Designing a minibinder against a DUF433 protein

The target is a DUF433 domain-containing protein from Chloroflexota, possibly one domain of a longer chain. The site combines a long helical stretch near its C-terminus with a strand-and-loop patch rich in arginine.

Target sequence: MLSFKTPTLPLKTDSKGTIRVGGTRVRLDTVVYAFNQGYTAEEILSQFPALELADIYGVISYYLNNREAVDGYIRQQEKEAAQIKEQLESRPGYQAFRQRLHNMKTKRN

The starting binder, a helical protein of 82 residues: SELEKLKKDAKSFLKGIIEYVVEKLGMDEDEVKKALKKAKSGKQFRNMLIEIAIENGKEANIKFLEDDQLQEDLDEAIKLIQ

Folding the sequences together gives this model.
């Protein structure tokens, strides 16, 4: 007799609100980005071998049924990452290093 | 020399990264400094920082470490100080 049960969603949220897939460090964002680029679940597994194929399909299914919520989560994650990047780039030495590195690469003979 | 100026800027950049993760993300300074000395690349350093955060139960938002430009900047800086 087949019993229909909702499988456990393969997502965990850490204390800072980052959602990761299964018991791995791979972010939900990463799987969604790859899916939206046209990669199959099998190709995603090839790129992120710590994942389980069933978890990748579970994430894709969840995303397809919850697009607005997941897209909103990803936009917020991108916003937070951009804020942290801006904070880092404003610290002493960062801009000087990046500028000197760029100048040396563009003027190298 | 311009190379020596670049190495000095790289050291200042890396010091700023260490200060940020210690002060803003609560990571242990000694562990972060040890990770930097062991790392051969920016990718390796990033992975070590992630492990430190997980092991110490301080899972601060470290998603910014996956930024491609930051990884390239770390790679260049680490090569310059090695």
């Amino acid at each position: 007799m087949l019993s229909f049960k909702t499988p456990t969603l393969p997502l965990k949220t850490d204390s800072k609100g980052t959602i990761r897939v299964g018991g791995t460090r791979v972010r939900l964002d990463t799987v969604v980005y790859a899916f939206n680029q046209g990669y199959t679940a099998e190709e995603i597994l090839s790129q992120f071998p710590a994942l389980e194929l069933a978890d990748i399909y579970g994430v894709i299914s969840y995303y397809l049924n919850n697009r607005e919520a997941v897209d909103g989560y990803i936009r917020q994650q991108e916003k937070e990452a951009a804020q942290i990047k801006e904070q880092l780039e404003s610290r002493p030495g960062y801009q000087a290093f990046r500028q000197r590195l760029h100048n040396m690469k563009t003027k190298r003979n | 020399s311009e190379l020596e100026k670049l190495k000095k800027d790289a050291k200042s950049f890396l010091k700023g990264i260490i200060e940020y993760v210690v002060e803003k993300l609560g990571m242990d300074e000694d562990e972060v400094k040890k990770a930097l000395k062991k790392a051969k690349s920016g990718k390796q350093f990033r992975n070590m920082l992630i492990e430190i955060a997980i092991e110490n139960g301080k899972e601060a938002n470290i998603k910014f470490l996956e930024d491609d430009q930051l990884q390239e900047d770390l790679d260049e800086a680490i090569k310059l100080i090695q």

All structures and binding outcomes here are computed, and none is measured. Each mutant is made from the best design so far and compared with it. Edits are always in the binder, and the partners they touch belong to the target.

1. Ile17Phe changes a residue in the binder's first helix that only grazes the target's Leu88. Is this mutant predicted to bind more strongly or more weakly? More strongly, and the edit is kept. The phenyl ring rests against Leu88, probably covering nonpolar surface that isoleucine could hardly reach.

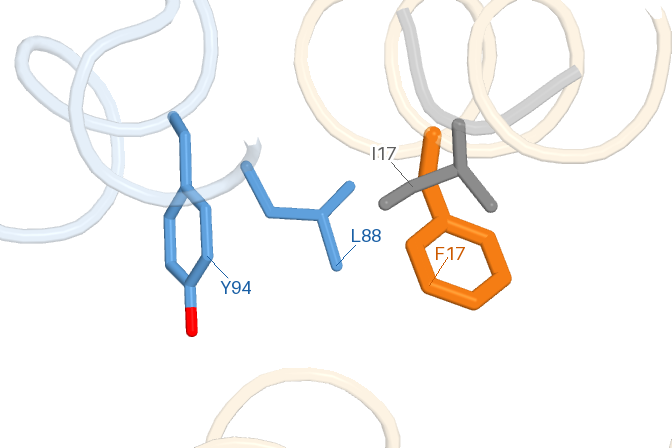
Ile17Phe near target Leu88 and Tyr94, with the old side chain gray, the new one orange and target residues blue. Throughout, dashed lines are the polar contacts of just the one model drawn; some don't hold up in repeat predictions, and the text doesn't count them.

2. Gly16Gln alters the neighbouring position, whose backbone hydrogen-bonds to the target's Arg91. Do the predictions make it worth synthesizing for tighter binding? No, it probably binds worse. Glutamine touches Arg91 and hydrogen-bonds to the backbone of target Gly93, but the original bond disappears. A side chain here may hinder the helix's close approach.

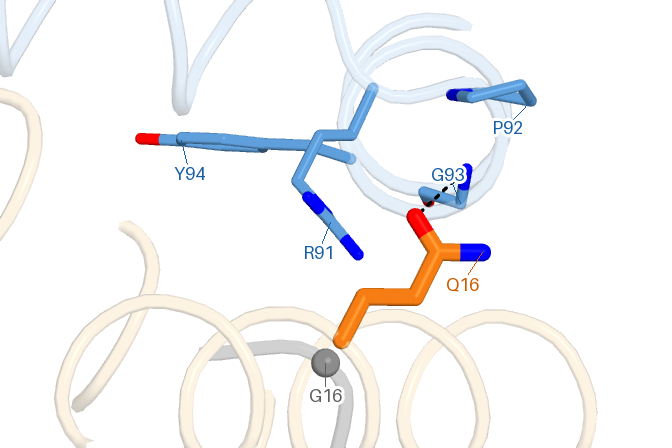
Gly16Gln beside target Arg91, Pro92, Gly93 and Tyr94.

3. Tyr20Leu + Phe64Tyr edits the first and fourth helices. Tyr20 lies against target Ile84, Gln87, Leu88 and Arg91 and hydrogen-bonds to Gln87, while Phe64 covers Ala81, Ile84 and Leu88. Is the mutant expected to bind more tightly? No, less tightly. Leu20 retains only Leu88, and Tyr64 trades Ala81 for Lys85. Reduced coverage at position 20 may contribute, but the edits are not separated.

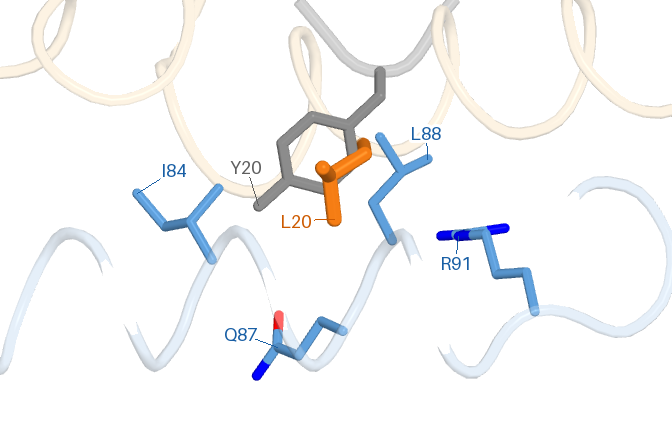
Tyr20Leu facing target Ile84, Gln87, Leu88 and Arg91.

4. Tyr20Leu + Asn61Val + Phe64Tyr repeats that pair and also replaces Asn61, which touches target Glu80 and Ala81 and hydrogen-bonds to the backbone of Gln77. Which describes it in the model, a stronger binder or a weaker one? A stronger one, and all three edits carry forward. Val61 merely brushes Ile84, Leu20 meets Gln87 and Leu88, and Tyr64 covers Ala81, Ile84 and Lys85. Only Asn61Val distinguishes this mutant from the last, so it makes the difference in this setting, perhaps by letting the helices settle differently.

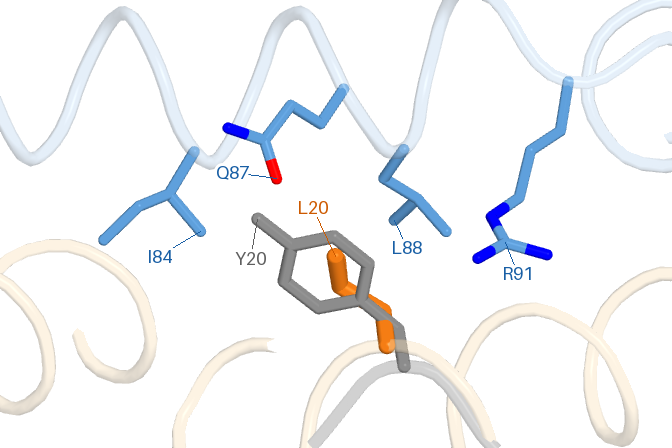
Tyr20Leu, one of this mutant's edits, with target Ile84, Gln87, Leu88 and Arg91.

5. Glu59Asp shortens an acid in the fourth helix that forms a salt bridge with target Arg27, touches Thr18 and Gln77, and lies near the like-charged Asp29. Would the model recommend making it? No, it is predicted to bind worse. Aspartate keeps Thr18 and Gln77 but misses Arg27 in this pose, which may explain the loss.

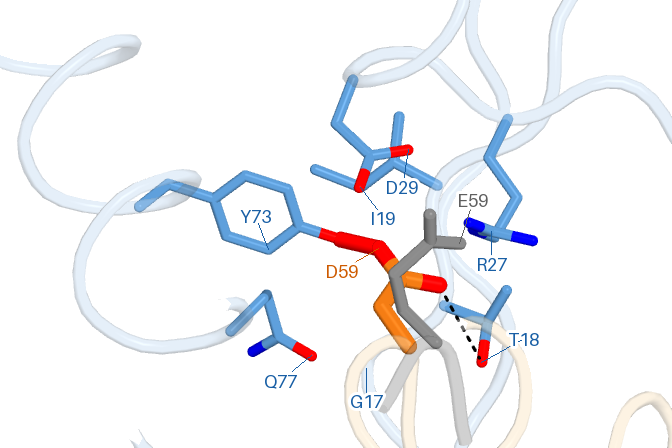
Glu59Asp among target Thr18, Arg27, Asp29, Tyr73 and Gln77.

6. Lys5Ala + Glu59Asp + Leu74Phe combines that shortening with edits to Lys5, which lies against target Arg100, and Leu74, which has no steady partner. Does predicted binding tighten? No, it becomes far weaker. Ala5 still touches Arg100 and Phe74 finds no lasting contact. Asp59 pairs with target Arg20 instead of Arg27, and the binder's Ile54 and Gly57 lose backbone bonds to the target's strands. No single edit can be blamed.

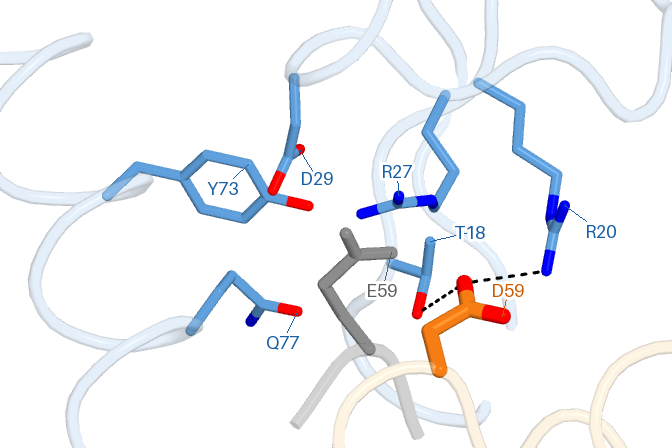
Glu59Asp with target Thr18, Arg20, Arg27 and Asp29.

7. Leu20Tyr + Glu76Asp restores the tyrosine where leucine touches target Gln87 and Leu88. It also shortens Glu76, a fifth-helix residue that meets Leu101 and pairs with Lys105. Is the predicted binding stronger or weaker? Stronger, and both edits stay. Tyr20 regains Arg91 and the Gln87 hydrogen bond, while Asp76 gives up its salt bridge and lies against Phe97 and Leu101. The tyrosine's reach is a plausible benefit, though credit cannot be divided.

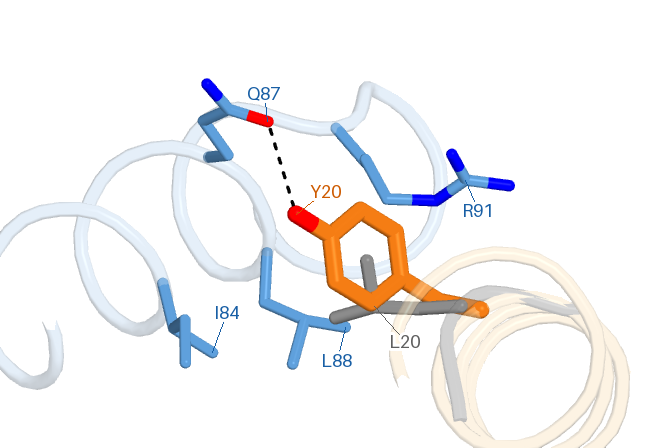
Leu20Tyr alongside target Ile84, Gln87, Leu88 and Arg91.

8. Asp9Asn neutralizes a first-helix residue that touches target Phe97 and forms a salt bridge with Arg100. Is it worth making, judging by the computation? No, it is expected to bind far worse. The model cannot place the binder reliably. Since the two side chains are nearly the same size, the missing charge is the likely cause.

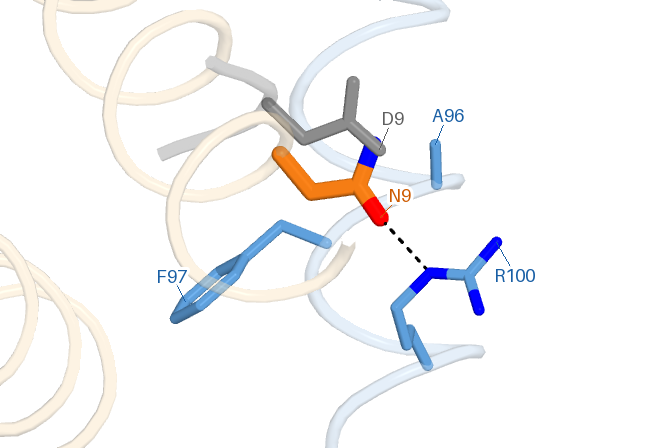
Asp9Asn near target Ala96, Phe97 and Arg100.

9. Ala10Ser adds a hydroxyl to a residue resting on target Phe97. Is the modelled binding tighter? No, it is about as tight, and Ala10 remains. Serine still meets the ring and is apparently small enough to be tolerated.

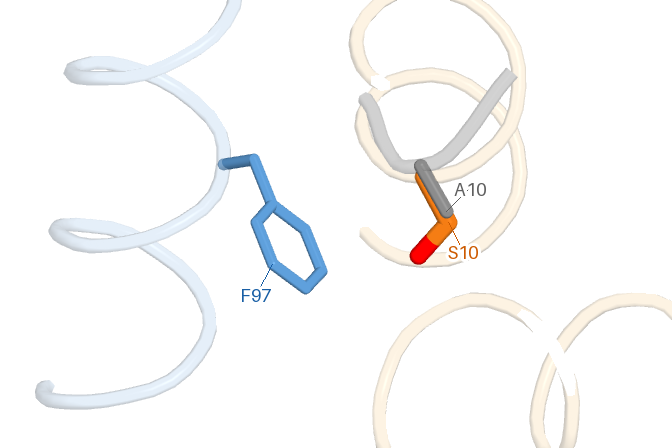
Ala10Ser against target Phe97.

10. Lys5Trp replaces the positive residue lying against the target's equally positive Arg100. Does the model see a stronger binder or a weaker one? Neither, so Lys5 stays. Tryptophan touches the same arginine, suggesting that the like-charge pairing costs little.

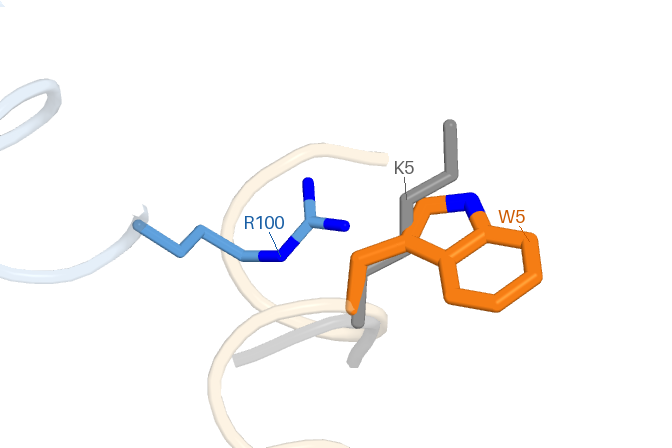
Lys5Trp beside target Arg100.

11. Gln69Lys puts a charge on a fifth-helix residue that touches target Arg98. Is it a promising synthesis for tighter binding? Probably not, as predicted binding is about unchanged and the edit is dropped. Lysine keeps the contact, and its flexibility may soften the repulsion.

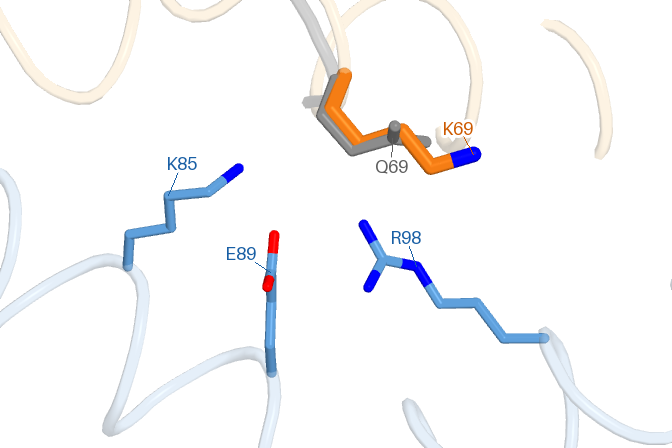
Gln69Lys with target Lys85, Glu89 and Arg98.

12. Tyr20Arg replaces the ring that hydrogen-bonds to target Gln87 and lies against Leu88 and Arg91. Is tighter binding predicted? No, far weaker binding, with no dependable docked structure. A positive charge probably suits neither the nonpolar Leu88 nor the positive Arg91.

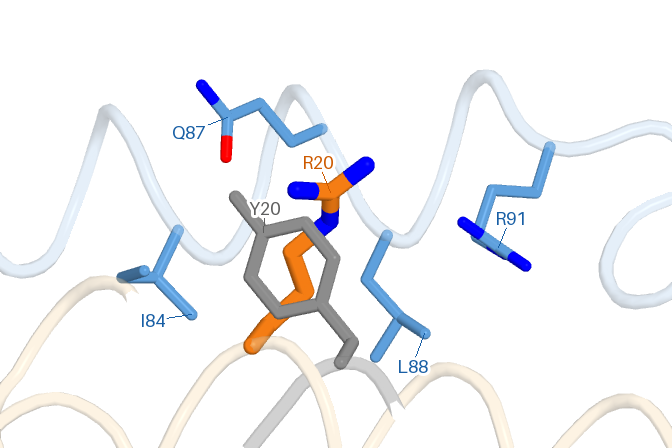
Tyr20Arg facing target Ile84, Gln87, Leu88 and Arg91.

13. Ile62Asp makes an acid of a nonpolar fourth-helix residue that leans on target Arg27. Is the computed result a stronger or a weaker binder? A far weaker one. Aspartate pairs with target Arg20 instead, and the binder's Ile54 and Gly57 lose their backbone bonds to the strands. The new salt bridge seems to come at the cost of the surrounding fit.

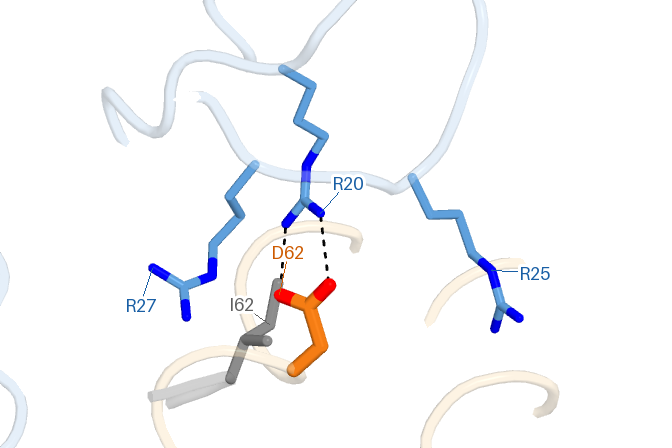
Ile62Asp near target Arg20, Arg25 and Arg27.

14. Glu59Asp returns, now in a binder carrying Tyr20 and Asp76. Here Glu59 pairs with target Arg27, touches Asp29 and Gln77, and bonds through its backbone to Thr18. Do the predictions justify making it? Yes, it likely binds better, and the edit is kept. Unlike in mutant 5, aspartate holds the Arg27 salt bridge, and it adds a hydrogen bond to Tyr73. The binder's Lys58 also pairs with target Glu80. The shorter acid seems useful when the pose lets it reach Arg27.

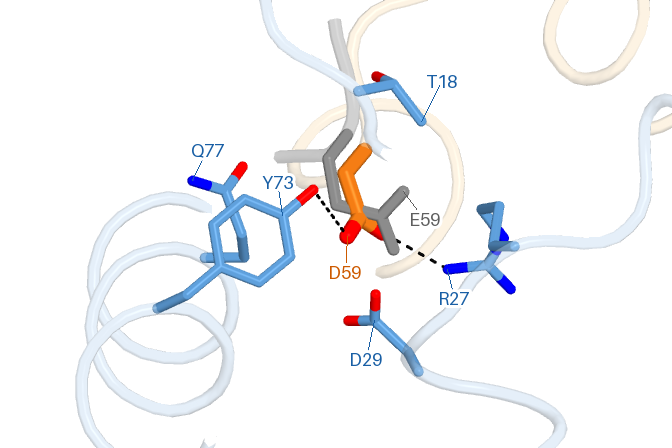
Glu59Asp amid target Thr18, Arg27, Asp29, Tyr73 and Gln77.

15. Tyr20Leu + Met27Phe + Asn56Leu edits the tyrosine touching target Gln87, Leu88 and Arg91, along with two loop residues. Met27 has no steady partner, and Asn56 bonds through its backbone to target Lys16. Should it bind more tightly, according to the model? No, far less tightly. Leu20 loses Arg91 and the Gln87 hydrogen bond, Leu56 only skims Lys16, and Phe27 makes no lasting contact. The lost hydrogen bonds may matter, but individual effects are unknown.

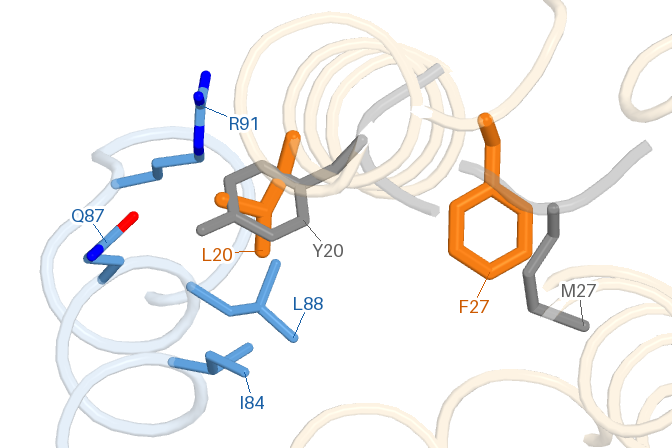
Tyr20Leu and Met27Phe, shown with target Ile84, Gln87, Leu88 and Arg91.

16. Lys58Arg + Lys63Glu + Tyr64Lys changes the fourth helix and the loop before it. Lys58 pairs with target Glu80, Lys63 pairs with Asp29 and hydrogen-bonds to Tyr33, and Tyr64 covers Ala81, Ile84, Lys85 and Leu88. Is the prediction for stronger or weaker binding? Far weaker. The binder shifts, with Glu63 pairing with target Arg25 and Arg27, Arg58 nearing the like-charged Lys16, and Lys64 hydrogen-bonding to Gln77. These new links apparently cannot replace the old fit.

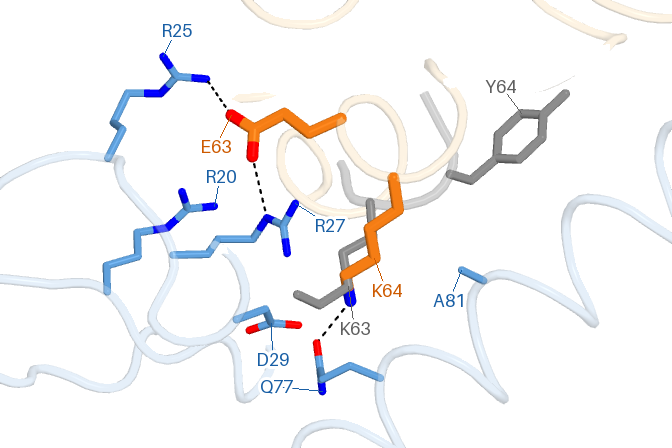
Lys63Glu and Tyr64Lys, with the old binder laid onto the new pose, near target Arg25, Arg27, Asp29 and Gln77.

17. Tyr64Lys alone replaces the ring spanning target Ala81, Ile84, Lys85 and Leu88. Is it worth synthesizing on the model's evidence? No, it is predicted to bind far worse, and no trustworthy pose emerges. Lysine probably covers this largely nonpolar patch poorly, and it brings positive charge toward Lys85.

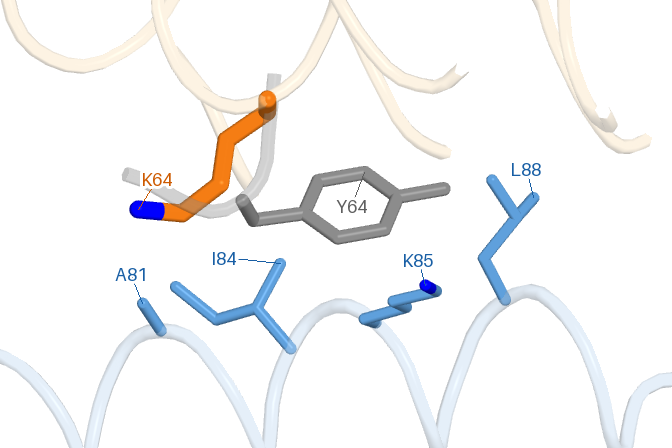
Tyr64Lys over target Ala81, Ile84, Lys85 and Leu88.

18. Lys58Gln + Tyr64Arg + Asp73Trp replaces the same ring, the partner of target Glu80, and a fifth-helix acid that hydrogen-bonds to Tyr94 and pairs with Arg98. Is binding computed to be tighter? No, much weaker, and the binder's placement is uncertain. Arg64 may share lysine's problem, but the lost salt bridges could also contribute.

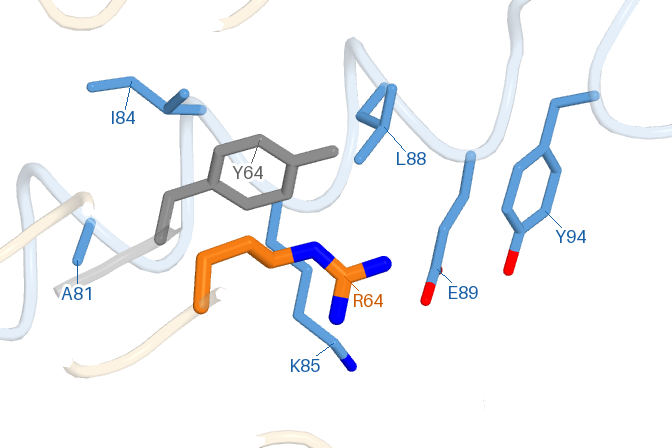
Tyr64Arg near target Ala81, Ile84, Lys85 and Leu88.

19. Lys63Asp reverses the charge of the residue that pairs with target Asp29, hydrogen-bonds to Tyr33 and touches Gln77 and Glu78. Which is expected, a stronger binder or a weaker one? A far weaker one. Aspartate turns to target Arg20 and Arg27, and the binder's Ile54, Asn56 and Gly57 lose backbone bonds. As in mutant 16, an acid here seems to pull the binder out of register.

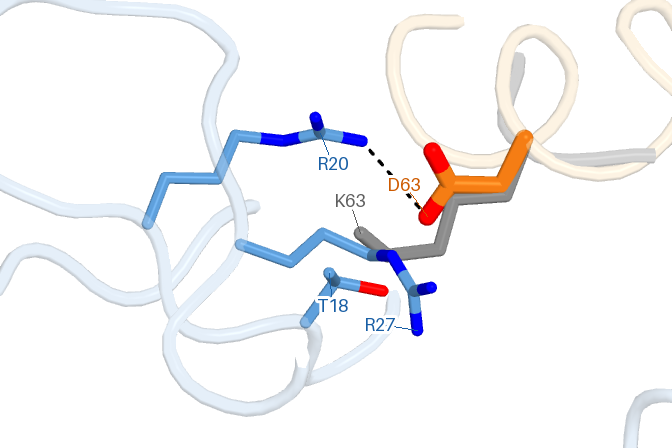
Lys63Asp, with the old binder laid onto the new pose, near target Thr18, Arg20 and Arg27.

The best design overall is mutant 14, which differs from the start by Ile17Phe + Glu59Asp + Asn61Val + Phe64Tyr + Glu76Asp. It is predicted to bind far better than the starting binder, with a confidently modelled interface.

Final sequence: SELEKLKKDAKSFLKGFIEYVVEKLGMDEDEVKKALKKAKSGKQFRNMLIEIAIENGKDAVIKYLEDDQLQEDLDDAIKLIQ

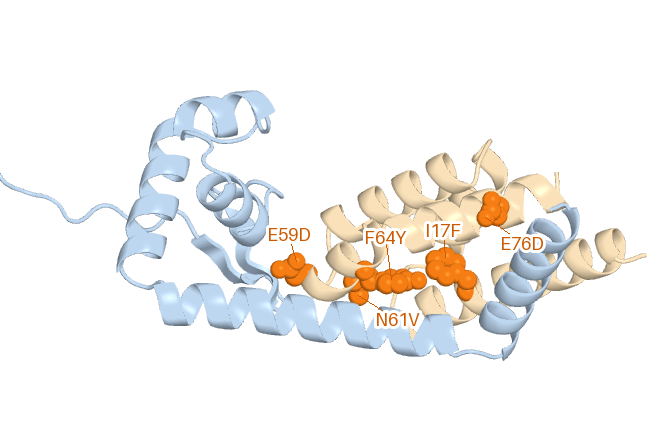
The final complex, with the target pale blue, the binder pale orange and side chains that differ from the start as orange spheres.

For this target, the predictions favor aromatic cover of the helix around Ile84 and Leu88, supplied by the binder's Phe17, Tyr20 and Tyr64. The binder's Leu6, Ala10 and Phe13 add nonpolar contact with target Phe97. The favored charges are specific: an acid at binder position 9 for Arg100, an acid at 59 that reaches Arg27, and lysine at 63 for Asp29 and Tyr33. The predictions also favor keeping Gly16 and Ile62, along with the backbone bonds from binder residues 54 to 59 to the target's strand-and-loop patch. Positions 5 and 69 tolerate the changes tried singly, as does position 10, without gain. The edits to avoid are positive side chains at 20 or 64, loss of the charge at 9, and acids at 62 or 63, which find new arginine partners but disturb the modelled fit.